A phenylalanine set within a cysteine-rich loop marked the binding site on the target, a 2Fe-2S ferredoxin from Alphaproteobacteria.

Target sequence: MVLVSYVADNGTVHEVAASVGISLMEAAAMNDVPGIEGDCGGFCACGTCHCYVDESDAAILPDMHELERATLDFAYDVTERSRLACQIPITEQMDGIRVRLPARQY

Starting minibinder, 78 residues: NHLSRAERHFGIFEKKGEYLLRISREAREEGADLPAEIELTKINLTAAASEAIRAARREGRDVSPVIDRLDEVLEEVN

Modelled complex:
């Protein structure tokens, strides 16, 4: 298991112990982390699992697929740090990763 | 730059339809080995269509543009 921190827009930190192989969205949903949804079941069709990953962690993330980019371009408050949490499977290299959440998903 | 939910989901759906048409053309014209990518994209496009339809209904909008476009794209790529 690895430790994942979800940092809400207001600064509240939700720490989760998650199994390797599930997505960042799935781990958040299973642990009732507020501010991250998954309305489309992880097919990256709805953009409600938007999060920000710091540049220092960019190298351990999978490349962004064009399908992810297509959805992400319509998410709330997109930046160069934006990803869809459903598209990031948890790996052992992510132990201690911090993911920031937008103020809202719409 | 402010899009309603229906406009956002329709935009997402359209971009994914364009992507499916592009990779299908690449597979056909260039012999690219993309059958898994095409199937994944068909599934993703159908999910995007479902979200666009749901959003359109919530906002009282016509769903025909999504349904007709989805049918058009899938028929083109077989």

All structures and binding changes described here were predicted by computer, and none was measured in the laboratory.

That phenylalanine, target F43, shared its loop with D39, C40, C44, A45 and C46, beside a helix carrying E66, L67, A70, T71, D73 and F74. The binder's first helix lay mainly against this target helix, while its second reached the loop and target H65 and L67. Each variant introduced one or two swaps into the parent sequence, meaning the best binder up to that point.

## Variant 1: L40->A

L40->A was worth a look, because it did not move predicted binding. The leucine, in the second helix, had rested against target L67. Alanine made no lasting contact, while binder A47 came to touch target F43. The leucine therefore seemed dispensable, although the swap was not adopted.

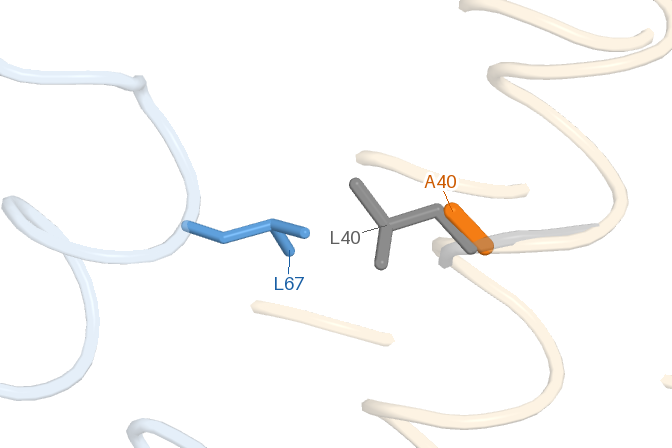
L40->A beside target L67, with the old side chain in gray, the new one in orange and the target residue in blue. The close-ups each come from a single predicted structure, whose polar contacts are dashed; the description keeps to bonds found in a majority of the models.

## Variant 2: K15->R

The modeled complex suggested that K15->R tightened binding relative to the parent sequence. At this first-helix position, both side chains formed a salt bridge with target D73 and lay against A70 and F74. Elsewhere, binder H2 reached target Y76, and binder R8 gained a hydrogen bond to the target F74 backbone. Arginine's broad, flat charged group may have seated the helix better. R15 was carried forward.

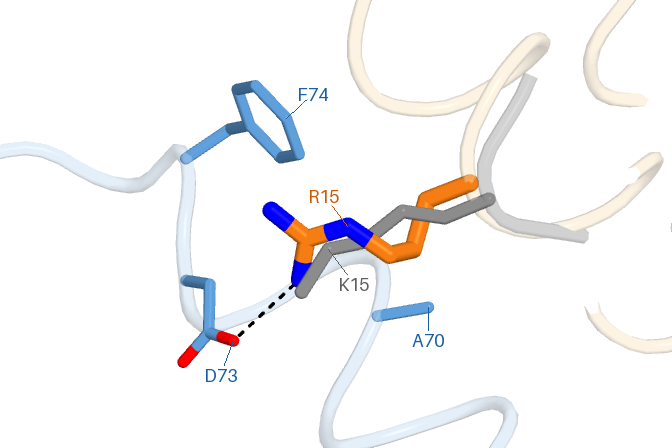
K15->R with target A70, D73 and F74.

## Variant 3: E37->N

Under E37->N, predicted affinity went down. The second-helix glutamate had hydrogen-bonded to target H65, which the shorter, neutral asparagine only grazed. Binder Y19 gained contact with H65, but binder H2 and L40 parted from target Y76 and L67, respectively. Lost reach or charge was a plausible cause, and E37 stayed.

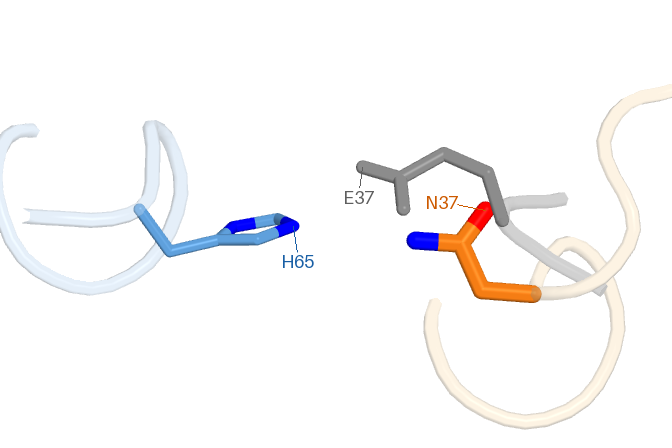
E37->N next to target H65.

## Variant 4: Y19->D and R22->K

Y19->D and R22->K, placed together in the parent sequence, seemed unfavorable to computed binding. In the first helix, Y19 had covered target E66 and L67, and R22 had formed a salt bridge with E66. Aspartate merely brushed target A70, and lysine found no stable partner. Binder K16 and N44 gained hydrogen bonds to the target backbone, but K16 and L3 lost packing. Either the missing ring or the broken salt bridge could have been responsible, and neither swap was kept.

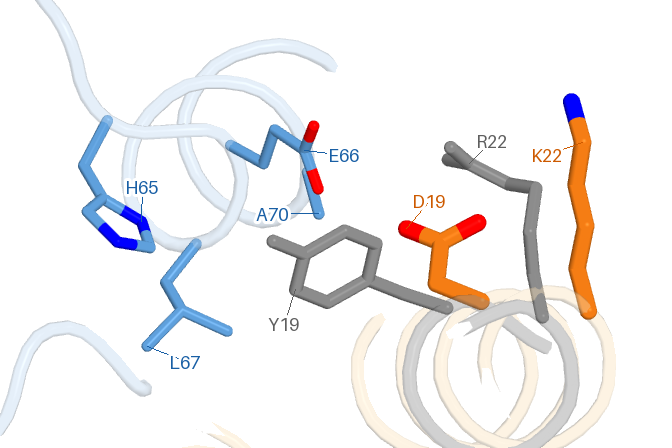
Y19->D and R22->K with target H65, E66, L67 and A70.

## Variant 5: E51->M

E51->M deserved attention because it left predicted binding about where it was. The glutamate, in the second helix, had leaned on target C40. Methionine touched both C40 and D39, while binder H2 lost target Y76. A negative charge thus appeared unnecessary here, but the parent sequence retained E51.

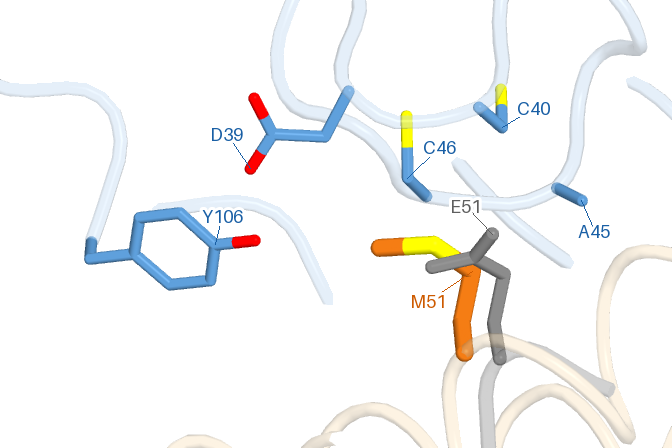
E51->M among target D39, C40, A45, C46 and Y106.

## Variant 6: Y19->R and E51->K

Modeling suggested that Y19->R with E51->K greatly loosened binding. The tyrosine had lain against target E66 and L67, and the glutamate against C40. With positive charges at both positions, the binder could not be placed reliably, so there were no new contacts to explain the loss or divide it between the swaps. Both were discarded.

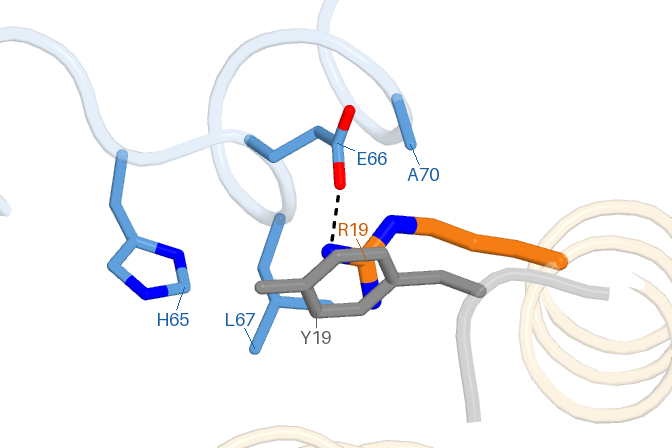
Y19->R with target H65, E66, L67 and A70.

## Variant 7: R8->K and E51->K

Under R8->K and E51->K, computed affinity fell. R8, in the first helix, had hydrogen-bonded to the backbone of target F74 and Q105 and contacted F74 and Y106. Lysine preserved only the F74 packing. Binder K51 bonded to the target D39 backbone and touched C40 and C46. These extra loop contacts brought no net benefit, and the pair was set aside with neither swap isolated as the cause.

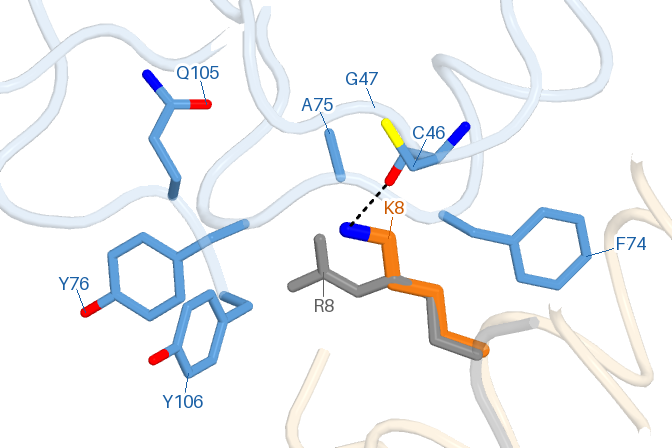
R8->K with nearby target residues, including F74, Q105 and Y106.

## Variant 8: H2->Y and H9->V

In the parent sequence, H2->Y and H9->V appeared strongly unfavorable to predicted binding. H2, in the binder's opening loop, had touched target Y76. H9, in the first helix, had rested on target C46 and hydrogen-bonded to Y106, a bond that valine's side chain cannot make. No dependable complex emerged, so that explanation remained conjecture. Both histidines stayed.

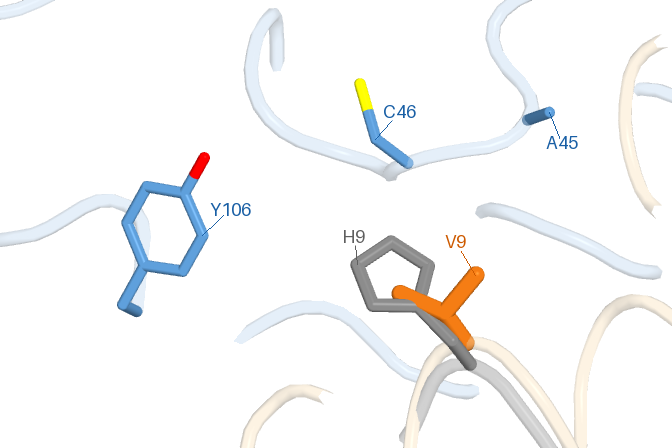
H9->V near target A45, C46 and Y106.

## Variant 9: R8->K and K16->F

R8->K with K16->F merited a look, because the pair improved predicted binding. K16, in the first helix, had hydrogen-bonded to target T71 and the C44 backbone while touching L67 and A70. Phenylalanine gave up those bonds and nestled against C44, A45, L67 and A70, between the target's loop and helix. K8 again kept only its F74 packing.

Binder Y19 and E51 gained contact with target H65 and C46, respectively, whereas binder H2 and L40 lost their packing and N44 lost its bond to the target F43 backbone. An aromatic ring probably suited this largely nonpolar surface better than a charge, though K16->F was never tested alone. Both swaps entered the parent sequence.

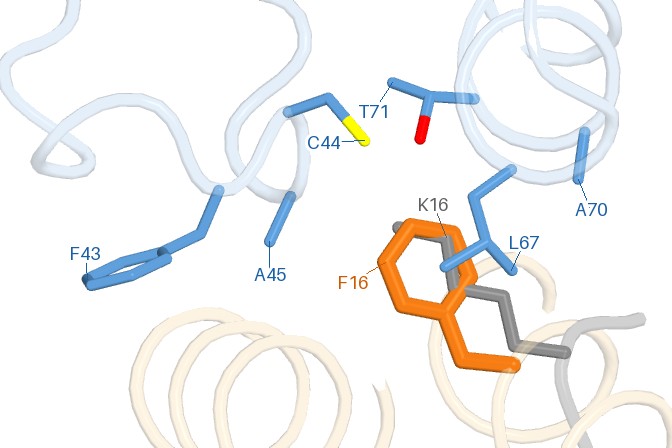
K16->F with target F43, C44, A45, L67, A70 and T71.

## Variant 10: R22->M and E37->F

The modeled complex indicated that R22->M and E37->F weakened binding. Methionine offered nothing in place of the salt bridge to target E66, and phenylalanine lay against target H65 without glutamate's hydrogen bond. This end of the site seemed to prefer polar partners, although the two effects could not be separated. The parent sequence was unchanged.

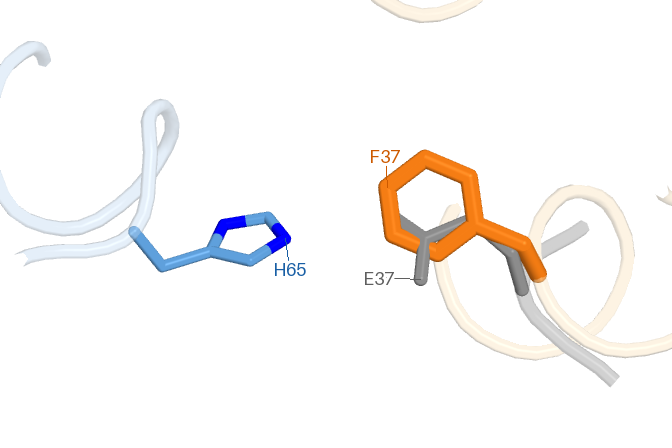
E37->F beside target H65.

## Variant 11: F16->M

Under F16->M, expected affinity dropped. Methionine kept the ring's contacts with target A45 and L67 but not those with C44 and A70. Binder I12 picked up target A45 and C46, while binder N44 left target L67. Hydrophobicity alone was apparently insufficient, perhaps because a flexible chain filled the space less well than a flat ring. F16 remained.

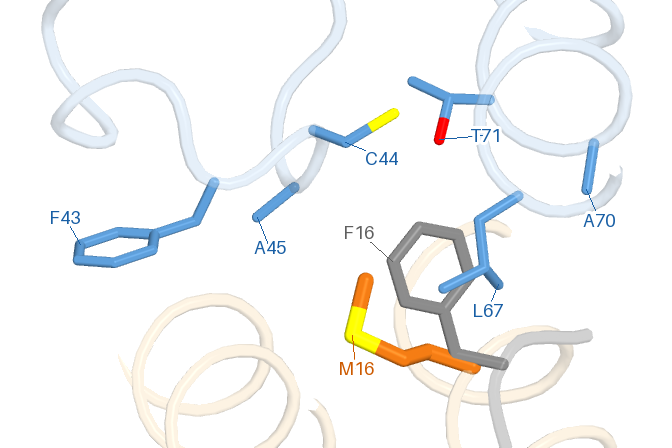
F16->M with target F43, C44, A45, L67, A70 and T71.

## Variant 12: E51->R

E51->R was worth examining, because it impaired predicted binding. Glutamate had touched only target C46 in this parent sequence, and arginine added C40 packing and hydrogen bonds to the D39 and C40 backbones. Binder I12 gained target A45, but binder F16 and N44 lost target A70 and L67, respectively. Accommodating a long positive side chain may have disturbed the central packing, and the swap was dropped.

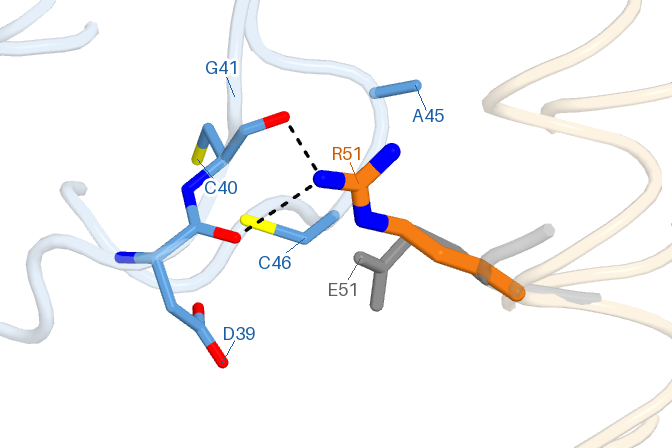
E51->R among target D39, C40, G41, A45 and C46.

## Variant 13: K8->E and Y19->F

Modeling suggested that K8->E and Y19->F loosened binding by a wide margin. K8 had contacted target F74, and Y19 had spanned target H65, E66 and L67. One swap reversed a charge near an acidic target helix, and the other removed a hydroxyl group. The variant's placement was too uncertain to show which mattered, and neither was retained.

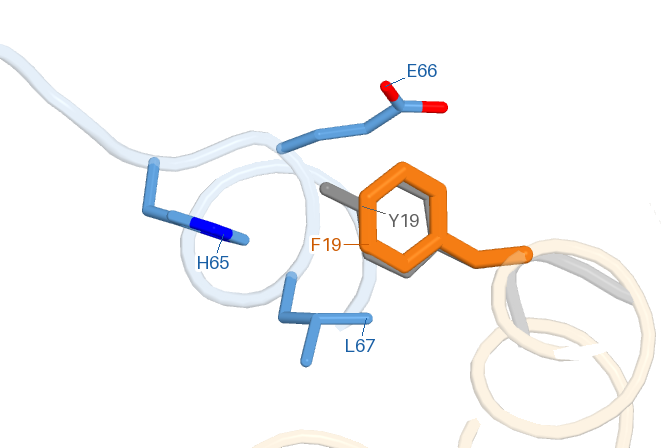
Y19->F with target H65, E66 and L67, the variant superimposed on the earlier design's pose.

## Variant 14: N44->Q

N44->Q, when placed in the parent sequence, seemed favorable to computed binding. The second-helix asparagine had touched target F43 and L67. Glutamine left L67 but stayed against F43 and restored the hydrogen bond to its backbone, plausibly because an extra methylene supplied the reach. Binder E51 also regained target C40, while binder F16 lost target A70. Q44 was carried forward.

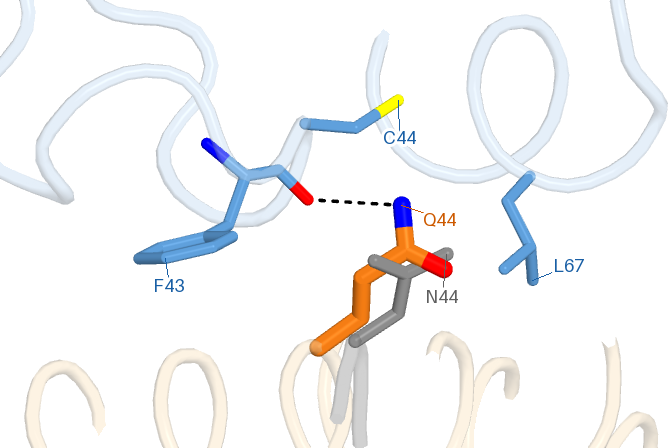
N44->Q with target F43, C44 and L67.

## Variant 15: F16->H

Under F16->H, predicted affinity held steady. Phenylalanine had sat against target C44, A45 and L67, whereas histidine touched L67 and hydrogen-bonded to the C44 backbone. Contact with target C46 passed from binder E51 to I12. The smaller ring may have offset lost packing with its polar bond. The parent sequence kept F16.

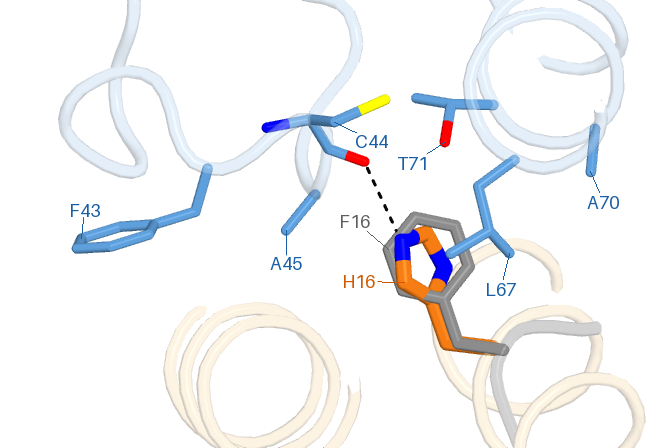
F16->H with target F43, C44, A45, L67, A70 and T71.

## Variant 16: R15->W

R15->W appeared highly unfavorable to modeled binding. Arginine had paired with target D73 while lying along A70 and F74. Tryptophan touched E66 and A70, forfeiting both the salt bridge and the F74 contact. Since lysine had also made those interactions, the position probably called for a long, positive side chain. R15 stayed.

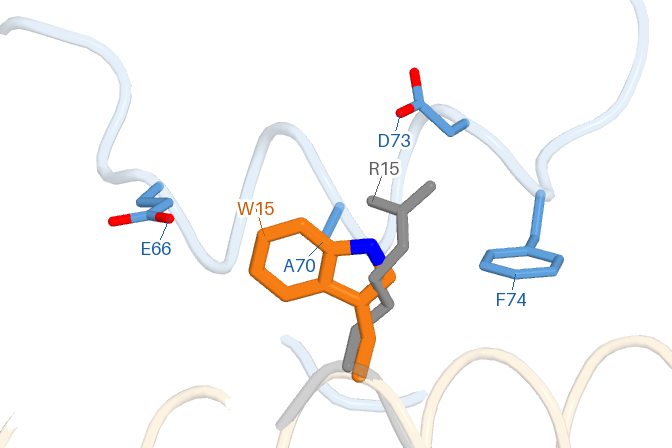
R15->W with target E66, A70, D73 and F74.

## The resulting design and the target's preferences

Variant 14 was the best overall. It combined R8->K, K15->R, K16->F and N44->Q, and was predicted to bind far better than the starting design, with a confidently modeled interface.

Final sequence: NHLSRAEKHFGIFERFGEYLLRISREAREEGADLPAEIELTKIQLTAAASEAIRAARREGRDVSPVIDRLDEVLEEVN

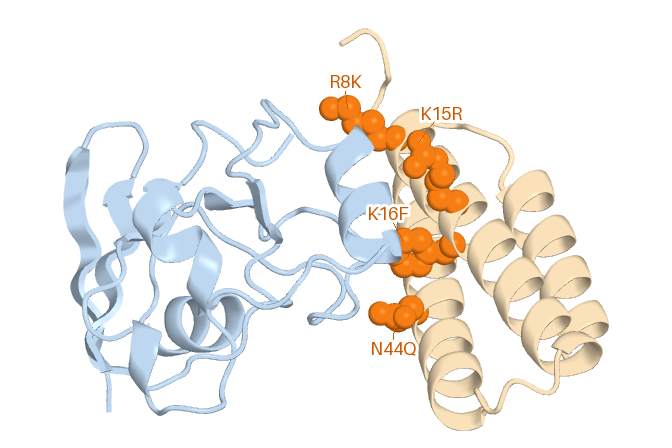
The whole final complex, with the target in pale blue, the binder in pale orange and side chains that differ from the start as orange spheres.

The predictions favored arginine at binder position 15 to pair with target D73, an aromatic ring (phenylalanine or histidine) at 16 between target C44 and L67, and glutamine at 44 to reach the target F43 backbone. Around these, binder L3, K8 and I12 gathered on target F74, binder H9 met target C46, and binder Y19 and R22 engaged target H65 to L67. The case for keeping H9, Y19 and R22 rested on paired swaps only.

Binder position 40 tolerated alanine and position 51 tolerated methionine. The predictions argued against tryptophan at 15, methionine at 16, asparagine in place of glutamate at 37, and a positive side chain at 51, even where it added contacts.